The target is a DUF2190 family protein from Paracoccaceae.

Target sequence: MERNTEWRNGQSVAVDLAAGAKTFLGTLVVLDAGYAKAGFADPAVVCVGIAKTTVDNTDGADGDVKVVAEKGTYKLDNATVGDAITRVDIGKPCFVLDATTVAKTDGGAARAQAGIVFAVDGNSVWVTI

Starting minibinder sequence: SNFDYNFSPGQREIQRRFENLLQRMQREGASEESEEELREILLDASDRFPDDPEFPQQMGPILMQIIQLLEEWRASQ

Predicted structure:
């Protein structure tokens, strides 16, 4: 019997959006001190997946609205030249550079882990978050 | 999830390798050998199916389970 129960009941999670934040459908979501933001380079945030909706809290307080983030394997933009993910990085962690981009290294303790590199497709990277 | 839909015979072979790895990790625990095997399977898939965007998406659920077990193992070291 195939179980369609999500891993840990938490494949998708609804998280409180930070004051002033906006998240776009299909982009990385991180938790910064318990509130969601679009992905950015910060070693203390936790990547929670890809936004399932575009949600705008630009004029709100912390937690006035929620965004649903979903874990999975997603195609993201690759960093440039010196930090670009290549074949040797397959199966290794990669790191949040911004809301659409992952990088090969943590930038000297400047970036949080996004997930594991599944495959590389030129300027794009399949990442399992 | 139904990993068998639209899979070629070679993709089914890769799927079975992921499944066998997961089952072994569930029975015996994760290890450095598990991590190395995961990378080997991923490299083989990348070499054989580089232009198939559907395959990475279809393998997501089993990969999440494997990665979770590896993360738990690393945390215990």
């Amino acid at each position: 019997m195939e179980r369609n129960t999500e891993w840990r009941n938490g494949q998708s999670v609804a998280v409180d959006l930070a004051a002033g934040a906006k998240t776009f459908l299909g982009t990385l979501v991180v938790l910064d001190a318990g509130y969601a933001k679009a992905g950015f380079a910060d070693p203390a945030v936790v990547c929670v997946g890809i936004a399932k909706t575009t949600v705008d809290n630009t004029d709100g307080a912390d937690g006035d609205v929620k965004v649903v983030a979903e874990k999975g394997t997603y195609k993201l933009d690759n960093a440039t030249v010196g930090d670009a993910i290549t074949r040797v990085d397959i199966g290794k962690p990669c790191f949040v550079l911004d809301a659409t981009t992952v990088a090969k290294t943590d930038g000297g303790a400047a970036r949080a882990q996004a997930g594991i590199v599944f495959a590389v497709d030129g300027n794009s990277v399949w990442v399992t978050i | 999830s139904n990993f068998d839909y639209n899979f070629s015979p070679g993709q089914r072979e890769i799927q079975r390798r992921f499944e066998n790895l997961l089952q072994r990790m569930q029975r015996e625990g994760a290890s450095e050998e598990s991590e190395e095997e995961l990378r080997e399977i991923l490299l083989d898939a990348s070499d054989r199916f580089p232009d198939d965007p559907e395959f990475p998406q279809q393998m997501g659920p089993i990969l999440m389970q494997i990665i979770q077990l590896l993360e738990e193992w690393r945390a215990s070291q």

Every structure and every change in binding described here is a computer prediction, with no laboratory measurement behind it.

## Candidate 1: Leu42Ser

We begin in the binder's second helix with Leu42Ser. The original leucine rests against the target's Ile90 and Phe118.

The substitution is predicted to weaken binding, and the complex can no longer be modelled with confidence. A small, polar serine probably leaves those two hydrophobic side chains poorly covered. The starting design remains the running best.

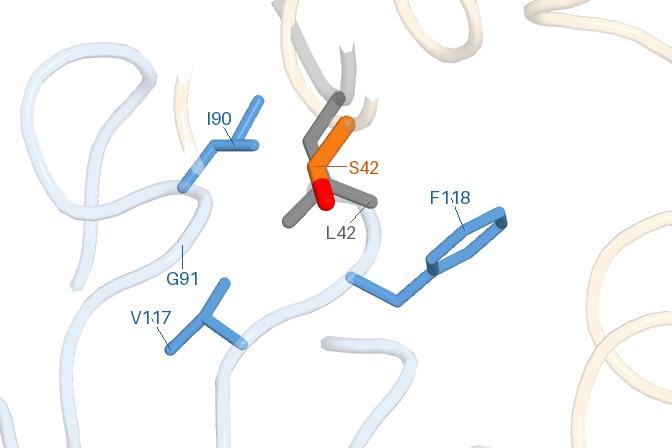
Leu42Ser near target Ile90 and Phe118, with the old side chain in gray, the new one in orange and target residues in blue. Here and below, any dashes link polar atoms that lie close in one sampled model; the text counts only contacts that most of the models share.

## Candidate 2: Pro56Gln

Pro56Gln takes us to the binder's third helix, where the proline lies against the target's Phe118 and Trp126.

Here the predicted effect is negative, and no reliable arrangement of the two proteins emerges. Glutamine's polar amide may be a poor partner for this aromatic surface.

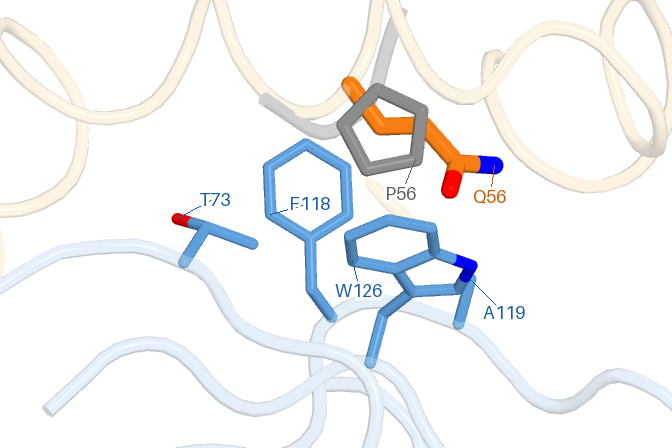
Pro56Gln beside target Thr73, Phe118, Ala119 and Trp126.

## Candidate 3: Glu72Asp

Glu72Asp shortens an acidic side chain in the binder's third helix that makes no consistent contact with the target.

This is predicted to be tolerated. Aspartate also stays clear of the target, which likely explains the indifference, although binder Met64 loses touch with target Ile129. With nothing gained, we keep the starting design.

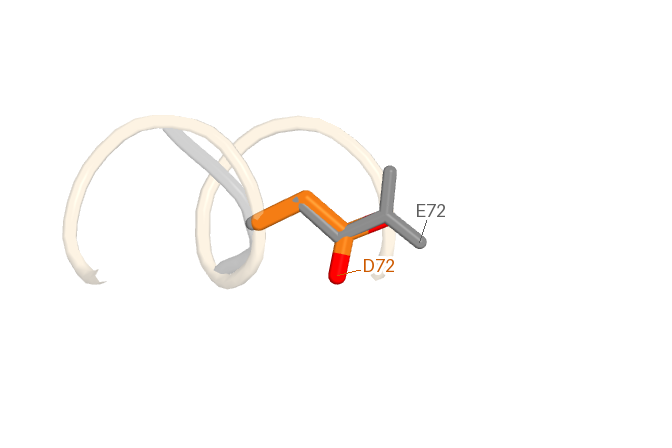
Glu72Asp, with the old binder overlaid on the new pose and no target residue near enough to show.

## Candidate 4: Asp47Glu

Asp47, in the binder's second helix, forms a salt bridge with the target's Arg87. Asp47Glu keeps the charge and lengthens the side chain by one carbon.

We expect a weaker binder from this candidate, whose placement on the target becomes uncertain. Charge alone seems insufficient: the salt bridge may depend on aspartate's shorter reach.

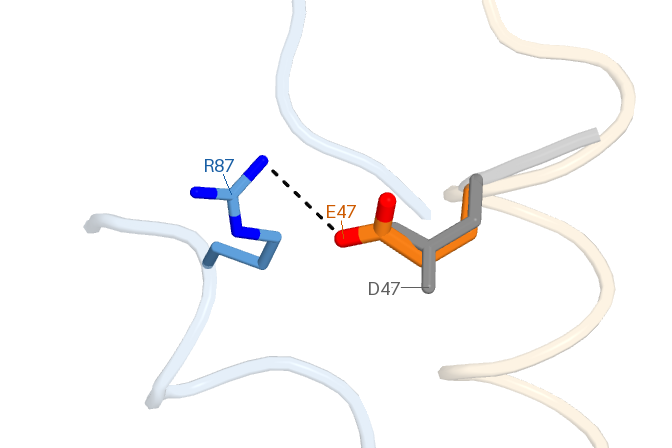
Asp47Glu and target Arg87.

## Candidate 5: Leu42Gln

Leu42Gln puts an amide where the binder's leucine meets target Ile90 and Phe118.

Binding is predicted to weaken, and the model offers no trustworthy pose. Glutamine is much nearer leucine's size than serine is, so the two results together suggest that this spot needs hydrophobic character as well as volume.

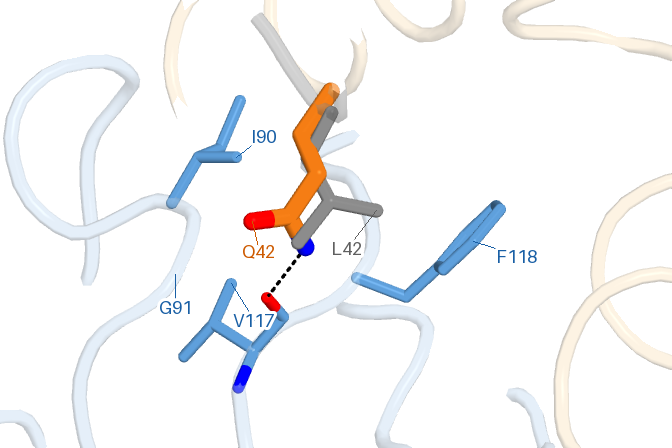
Leu42Gln among target Ile90, Gly91, Val117 and Phe118.

## Candidate 6: Asp47Gln

With Asp47Gln, the binder's salt-bridge partner for target Arg87 becomes longer and neutral.

This is predicted to be severely damaging, and the docking is again unresolved. Glutamine has about the reach of glutamate but fares worse, so both length and negative charge appear to matter here.

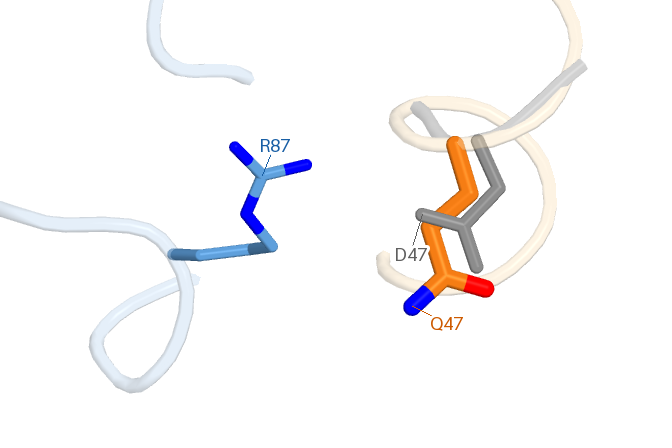
Asp47Gln and target Arg87.

## Candidate 7: Gln68Ile

Gln68Ile places a hydrophobic residue in the binder's third helix, where the glutamine has no lasting contact with the target.

Predicted binding is essentially unchanged. The binder shifts and its Met64 leaves target Lys71, but the isoleucine finds no regular partner, so its hydrophobic surface presumably goes unused. The starting design is still the running best.

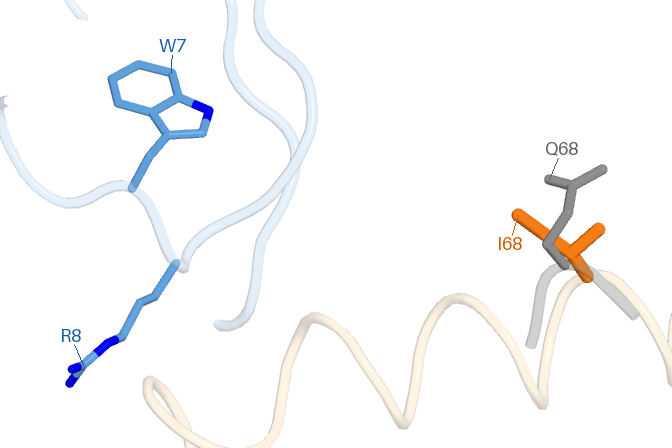
Gln68Ile with target Trp7 and Arg8.

## Candidate 8: Pro50Val and Ile67Val

Pro50Val changes a residue in the loop after the binder's second helix that has no stable contact with the target. Ile67Val trims a third-helix side chain that touches target Ile116 and Thr128.

The pair is predicted to strengthen binding greatly, and this candidate becomes the running best. In a shifted pose, Val50 lies against target Asp121, while Val67 keeps Ile116 but gives up Thr128. Binder Ser46 now meets target Ala119, binder Met64 leaves target Lys71, and binder Arg39 comes near the similarly charged target Lys92.

Replacing proline may let the loop settle against the target, and the smaller residue at 67 may ease the helix into place. Since they arrive together, we cannot credit either alone.

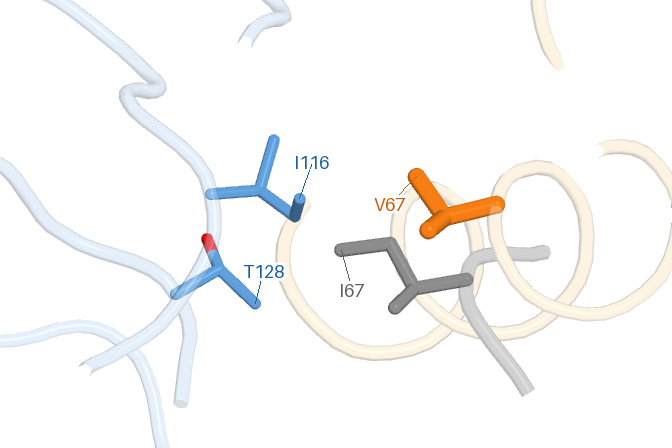
Ile67Val beside target Ile116 and Thr128.

## Candidate 9: Gly60Lys and Val67Met

Gly60Lys and Val67Met both enlarge residues in the binder's third helix. The glycine just grazes target Thr73 and Thr128, and the valine touches target Ile116.

The predicted effect is strongly negative, with no dependable model of the complex. Lysine may not fit where the helix runs so close to the target, though methionine could contribute too. Candidate 8 remains the running best.

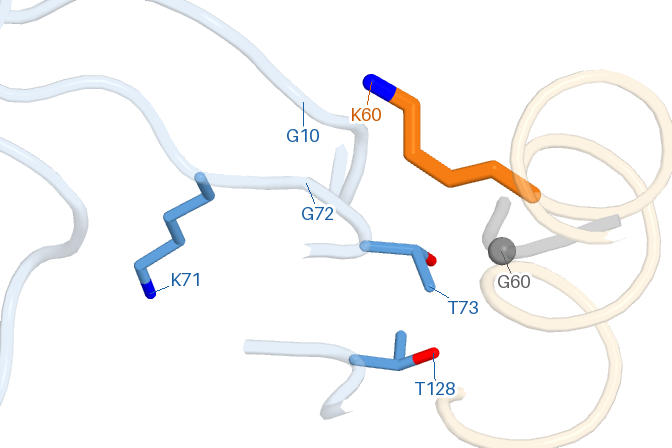
Gly60Lys near target Lys71, Gly72, Thr73 and Thr128.

## Candidate 10: Leu42Ile

Leu42Ile keeps the size and hydrophobicity of the binder residue facing target Ile90 and Phe118, but moves its branch point toward the backbone.

This candidate is expected to be a weaker binder. Isoleucine retains both partners and adds target Gly91. Binder Arg39 now rests on target Lys92, and binder Gln57 touches target Gly72 and hydrogen-bonds to the Thr73 backbone. However, the binder's Ser46, Val50 and Pro56 lose the target's Ala119, Asp121 and Trp126, respectively. Leucine's particular shape seems to help keep the rest of the interface seated.

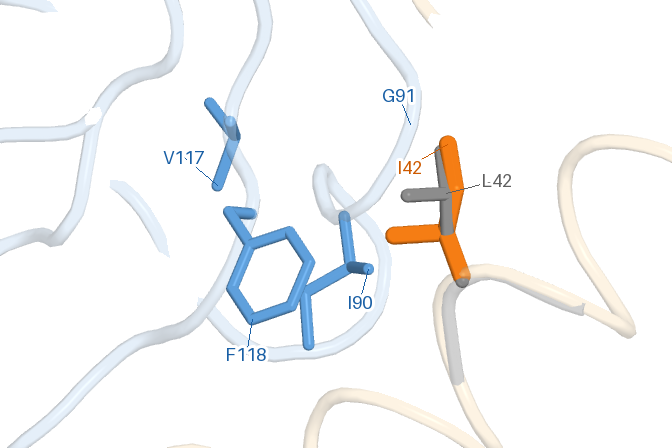
Leu42Ile near target Ile90, Gly91, Val117 and Phe118, with the old binder overlaid on the new pose.

## Candidate 11: Leu42Arg and Gly60Ala

Leu42Arg brings a positive charge to the binder's contact with target Ile90 and Phe118. Gly60Ala adds a methyl group where the binder skims target Thr73 and Thr128.

Together they are predicted to weaken binding sharply, and no convincing pose is found. Arginine on a hydrophobic patch is a plausible cause, given the earlier polar residues at 42, but crowding by alanine cannot be excluded.

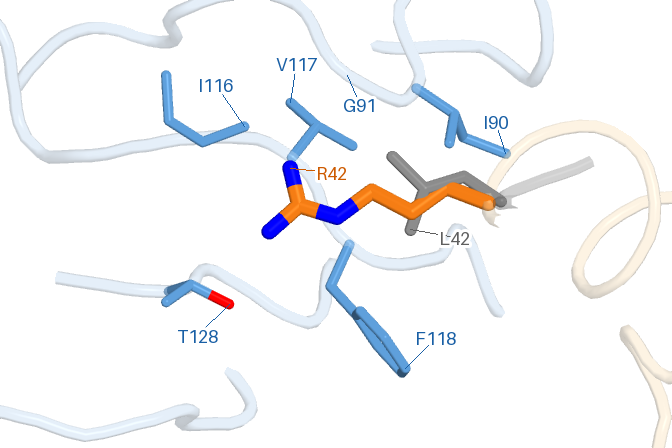
Leu42Arg near target Ile90, Ile116, Val117 and Phe118.

## Candidate 12: Val50Tyr

Val50Tyr puts a large aromatic ring in the binder's loop, where valine touches target Asp121.

The substitution is predicted to be highly damaging. Tyrosine still touches Asp121, so the contacts do not explain the loss. Perhaps the ring is too bulky for this loop to sit comfortably. We stay with Val50.

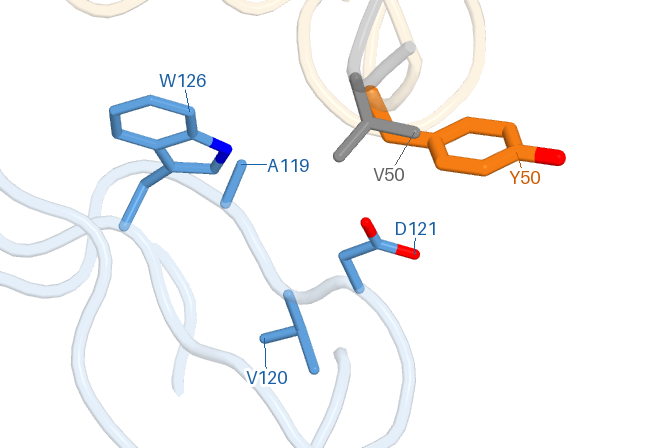
Val50Tyr beside target Ala119, Val120, Asp121 and Trp126.

## Candidate 13: Gln57Val and Gln65Tyr

Gln57Val and Gln65Tyr both fall in the binder's third helix. Gln57 lies against target Trp126, whereas Gln65 has no regular partner on the target.

The predicted effect is negative. Val57 still meets Trp126 and Tyr65 gains no lasting contact, which leaves the cause unclear. Valine is less favorable in helices than glutamine, but this pair cannot isolate that effect.

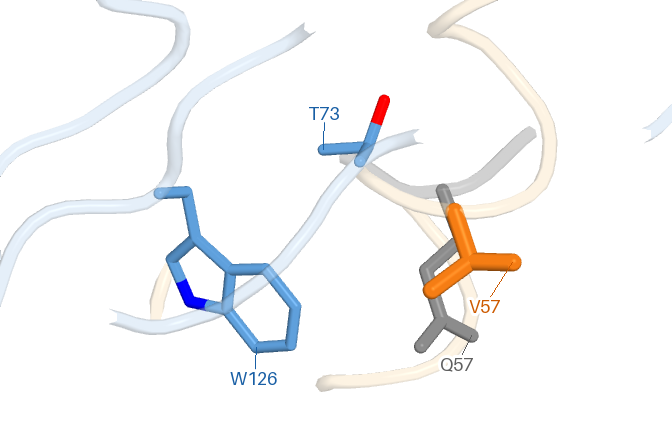
Gln57Val with target Thr73 and Trp126.

## Candidate 14: Pro56Met

Next is Pro56Met. In the running best, this binder proline touches target Phe118 and Trp126, and its backbone hydrogen-bonds to target Thr73.

Methionine is predicted to be advantageous, and we carry it into a new running best. It keeps both aromatic partners and reaches target Ala119, though the Thr73 bond disappears. Binder Phe18 joins in against target Phe118, binder Ser46 hydrogen-bonds to the target's Val120 backbone, and the backbone of binder Val50 bonds to target Trp126. Binder Gln57 leaves Trp126, and binder Arg39 moves away from the like charge of target Lys92.

Recall that glutamine, of similar length, lowered predicted binding here. The benefit therefore probably comes from a flexible, nonpolar chain fitting against the rings, rather than from simply removing proline.

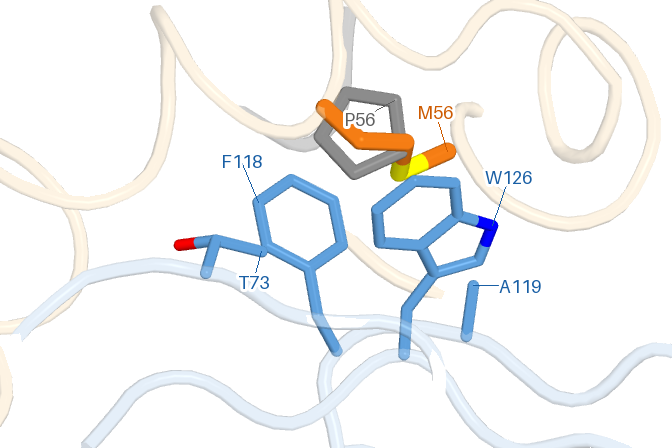
Pro56Met among target Thr73, Phe118, Ala119 and Trp126.

## Candidate 15: Asp51Glu and Met59Ser

Asp51Glu lengthens a binder loop residue that sits near the similarly charged target Asp121. Met59Ser shrinks a third-helix residue that rests on target Phe118.

We expect a much weaker binder. Neither new residue holds a contact with the target, and the pose moves. Binder Ser46 trades its backbone partner on the target from Val120 to Phe118 and touches Ile90. Binder Phe49 comes onto Phe118 as binder Phe18 leaves it, and binder Val50 loses Asp121.

Losing methionine's hydrophobic contact may outweigh any relief from charge repulsion, although the two effects cannot be separated. Candidate 14 stays the running best.

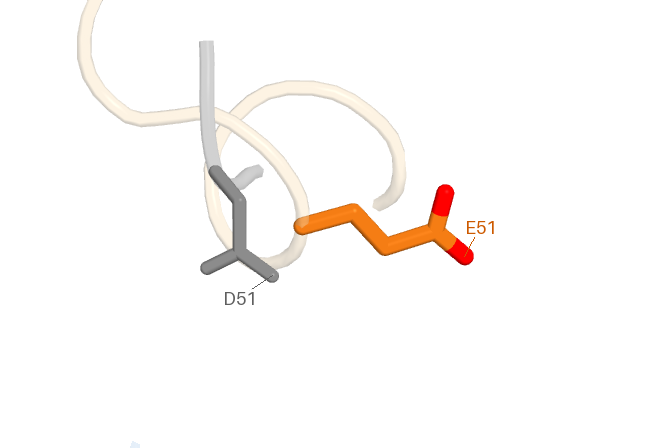
Asp51Glu, with the old binder overlaid on the new pose and no target residue within drawing range.

## Candidate 16: Pro53Gln and Val67Ala

Pro53Gln alters the start of the binder's third helix, where proline touches target Trp126. Farther along, Val67Ala cuts back the side chain facing target Ile116.

The combination is predicted to be tolerated, with no clear gain, so it is not carried forward. Gln53 keeps the Trp126 contact. Ala67 only brushes Ile116, but binder Leu63 now reaches that residue and may compensate. Both positions seem to have some latitude, unless opposing effects cancel.

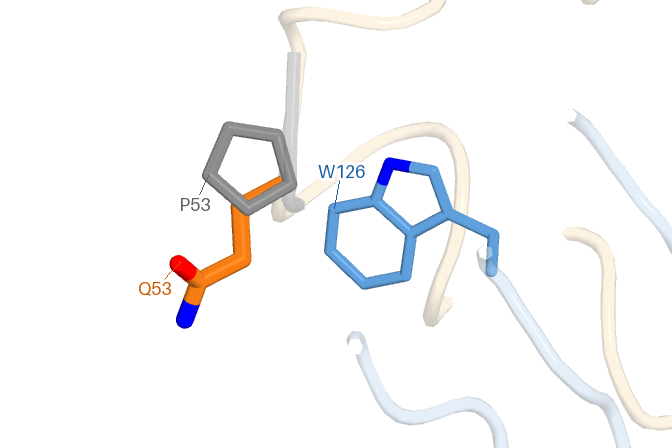
Pro53Gln beside target Trp126.

## Candidate 17: Met59Phe

Met59Phe exchanges the binder's flexible methionine against target Phe118 for an aromatic ring.

This is predicted to weaken binding. Phe59 still meets Phe118, binder Gln57 gains contact and a hydrogen bond with the target's Thr73 backbone region, and binder Leu63 reaches target Ile116. But binder Ser46 loses its bond to target Val120, and binder Met56 loses target Ala119. The rigid ring may nudge its neighbors out of position, whereas methionine can adapt to the space.

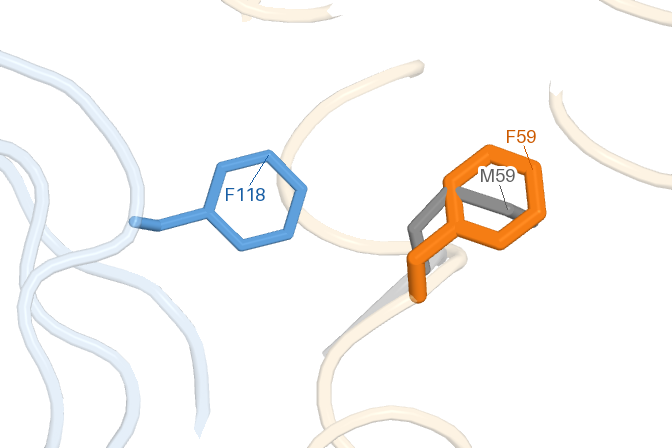
Met59Phe and target Phe118, with the old binder overlaid on the new pose.

## Candidate 18: Gly60Glu

Gly60Glu adds an acidic side chain where the binder's glycine makes only glancing contact with target Thr73, Phe118 and Thr128.

Predicted binding falls steeply, and the binder cannot be placed with any certainty. This time position 60 changes alone. Candidates with lysine or alanine here also fared very poorly, albeit alongside other substitutions, so lack of room is the simplest reading.

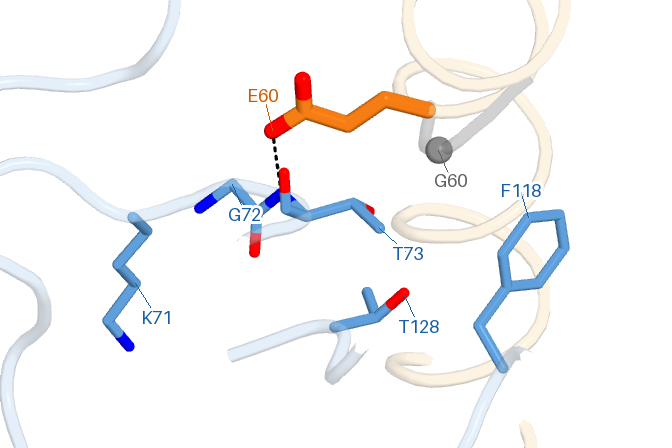
Gly60Glu near target Lys71, Gly72, Thr73, Phe118 and Thr128.

## Candidate 19: Leu63Tyr

Leu63Tyr introduces a ring and a hydroxyl group into the binder's third helix, where leucine touches target Phe118 and Thr128.

The substitution is predicted to strengthen binding, giving us a new running best. Tyrosine keeps both contacts, extends over target Ile116 and Val117, and hydrogen-bonds to the Val117 backbone, while binder Met56 loses target Ala119. The ring probably covers more of the hydrophobic strand, with its hydroxyl finding a polar partner in the backbone.

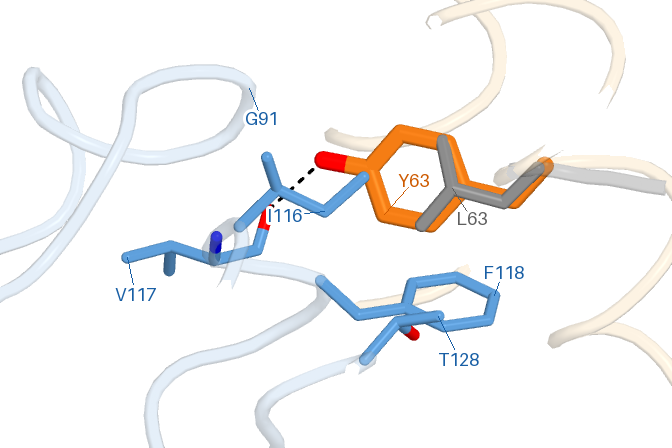
Leu63Tyr against target Ile116, Val117, Phe118 and Thr128.

## What this target wants from a binder

Candidate 19 is the best design overall, carrying Pro50Val, Pro56Met, Leu63Tyr and Ile67Val. Its interface is modelled with confidence, and it is expected to be a much stronger binder than the starting design.

Final sequence: SNFDYNFSPGQREIQRRFENLLQRMQREGASEESEEELREILLDASDRFVDDPEFMQQMGPIYMQIVQLLEEWRASQ

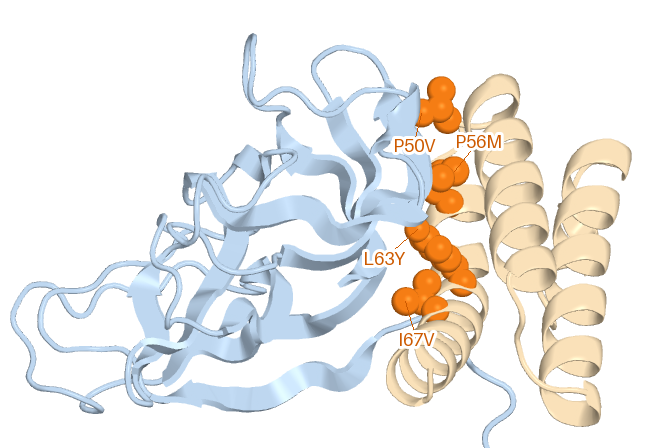
The final complex, with the target in pale blue, the binder in pale orange and the side chains that differ from the start as orange spheres.

The predictions favor closely fitted hydrophobic cover around the target's Phe118, which the binder surrounds with Phe18, Leu42, Met56, Met59 and Tyr63. Leucine is preferred at 42, where it also meets target Ile90. Flexible methionines suit 56, beside target Trp126, and 59. At 63, tyrosine combines packing with a backbone hydrogen bond. Binder Met64 and Val67 continue the cover over target Ile116, and 67 seems able to accept a smaller residue.

Around that core, the predictions favor a short acid at binder position 47 to pair with target Arg87, a compact valine at 50 and glycine at 60. The final model also has binder Arg39 hydrogen-bonding to the target backbone at Val88 and Ile90, binder Ser46 doing so at Val120, and binder Leu43 resting on target Arg87 and Ile90, though none of these was varied.

The predictions argue against polar residues at binder positions 42 and 56, and probably 59, against longer or neutral replacements for Asp47, and against adding a side chain at 60. Even isoleucine at 42 lowers predicted binding, as do aromatic rings at 50 and 59. The substitutions tried away from the contact surface, at 68 and 72, bring no predicted gain. Added bulk is favored where it fits the target's hydrophobic strands, as it appears to at 56 and 63.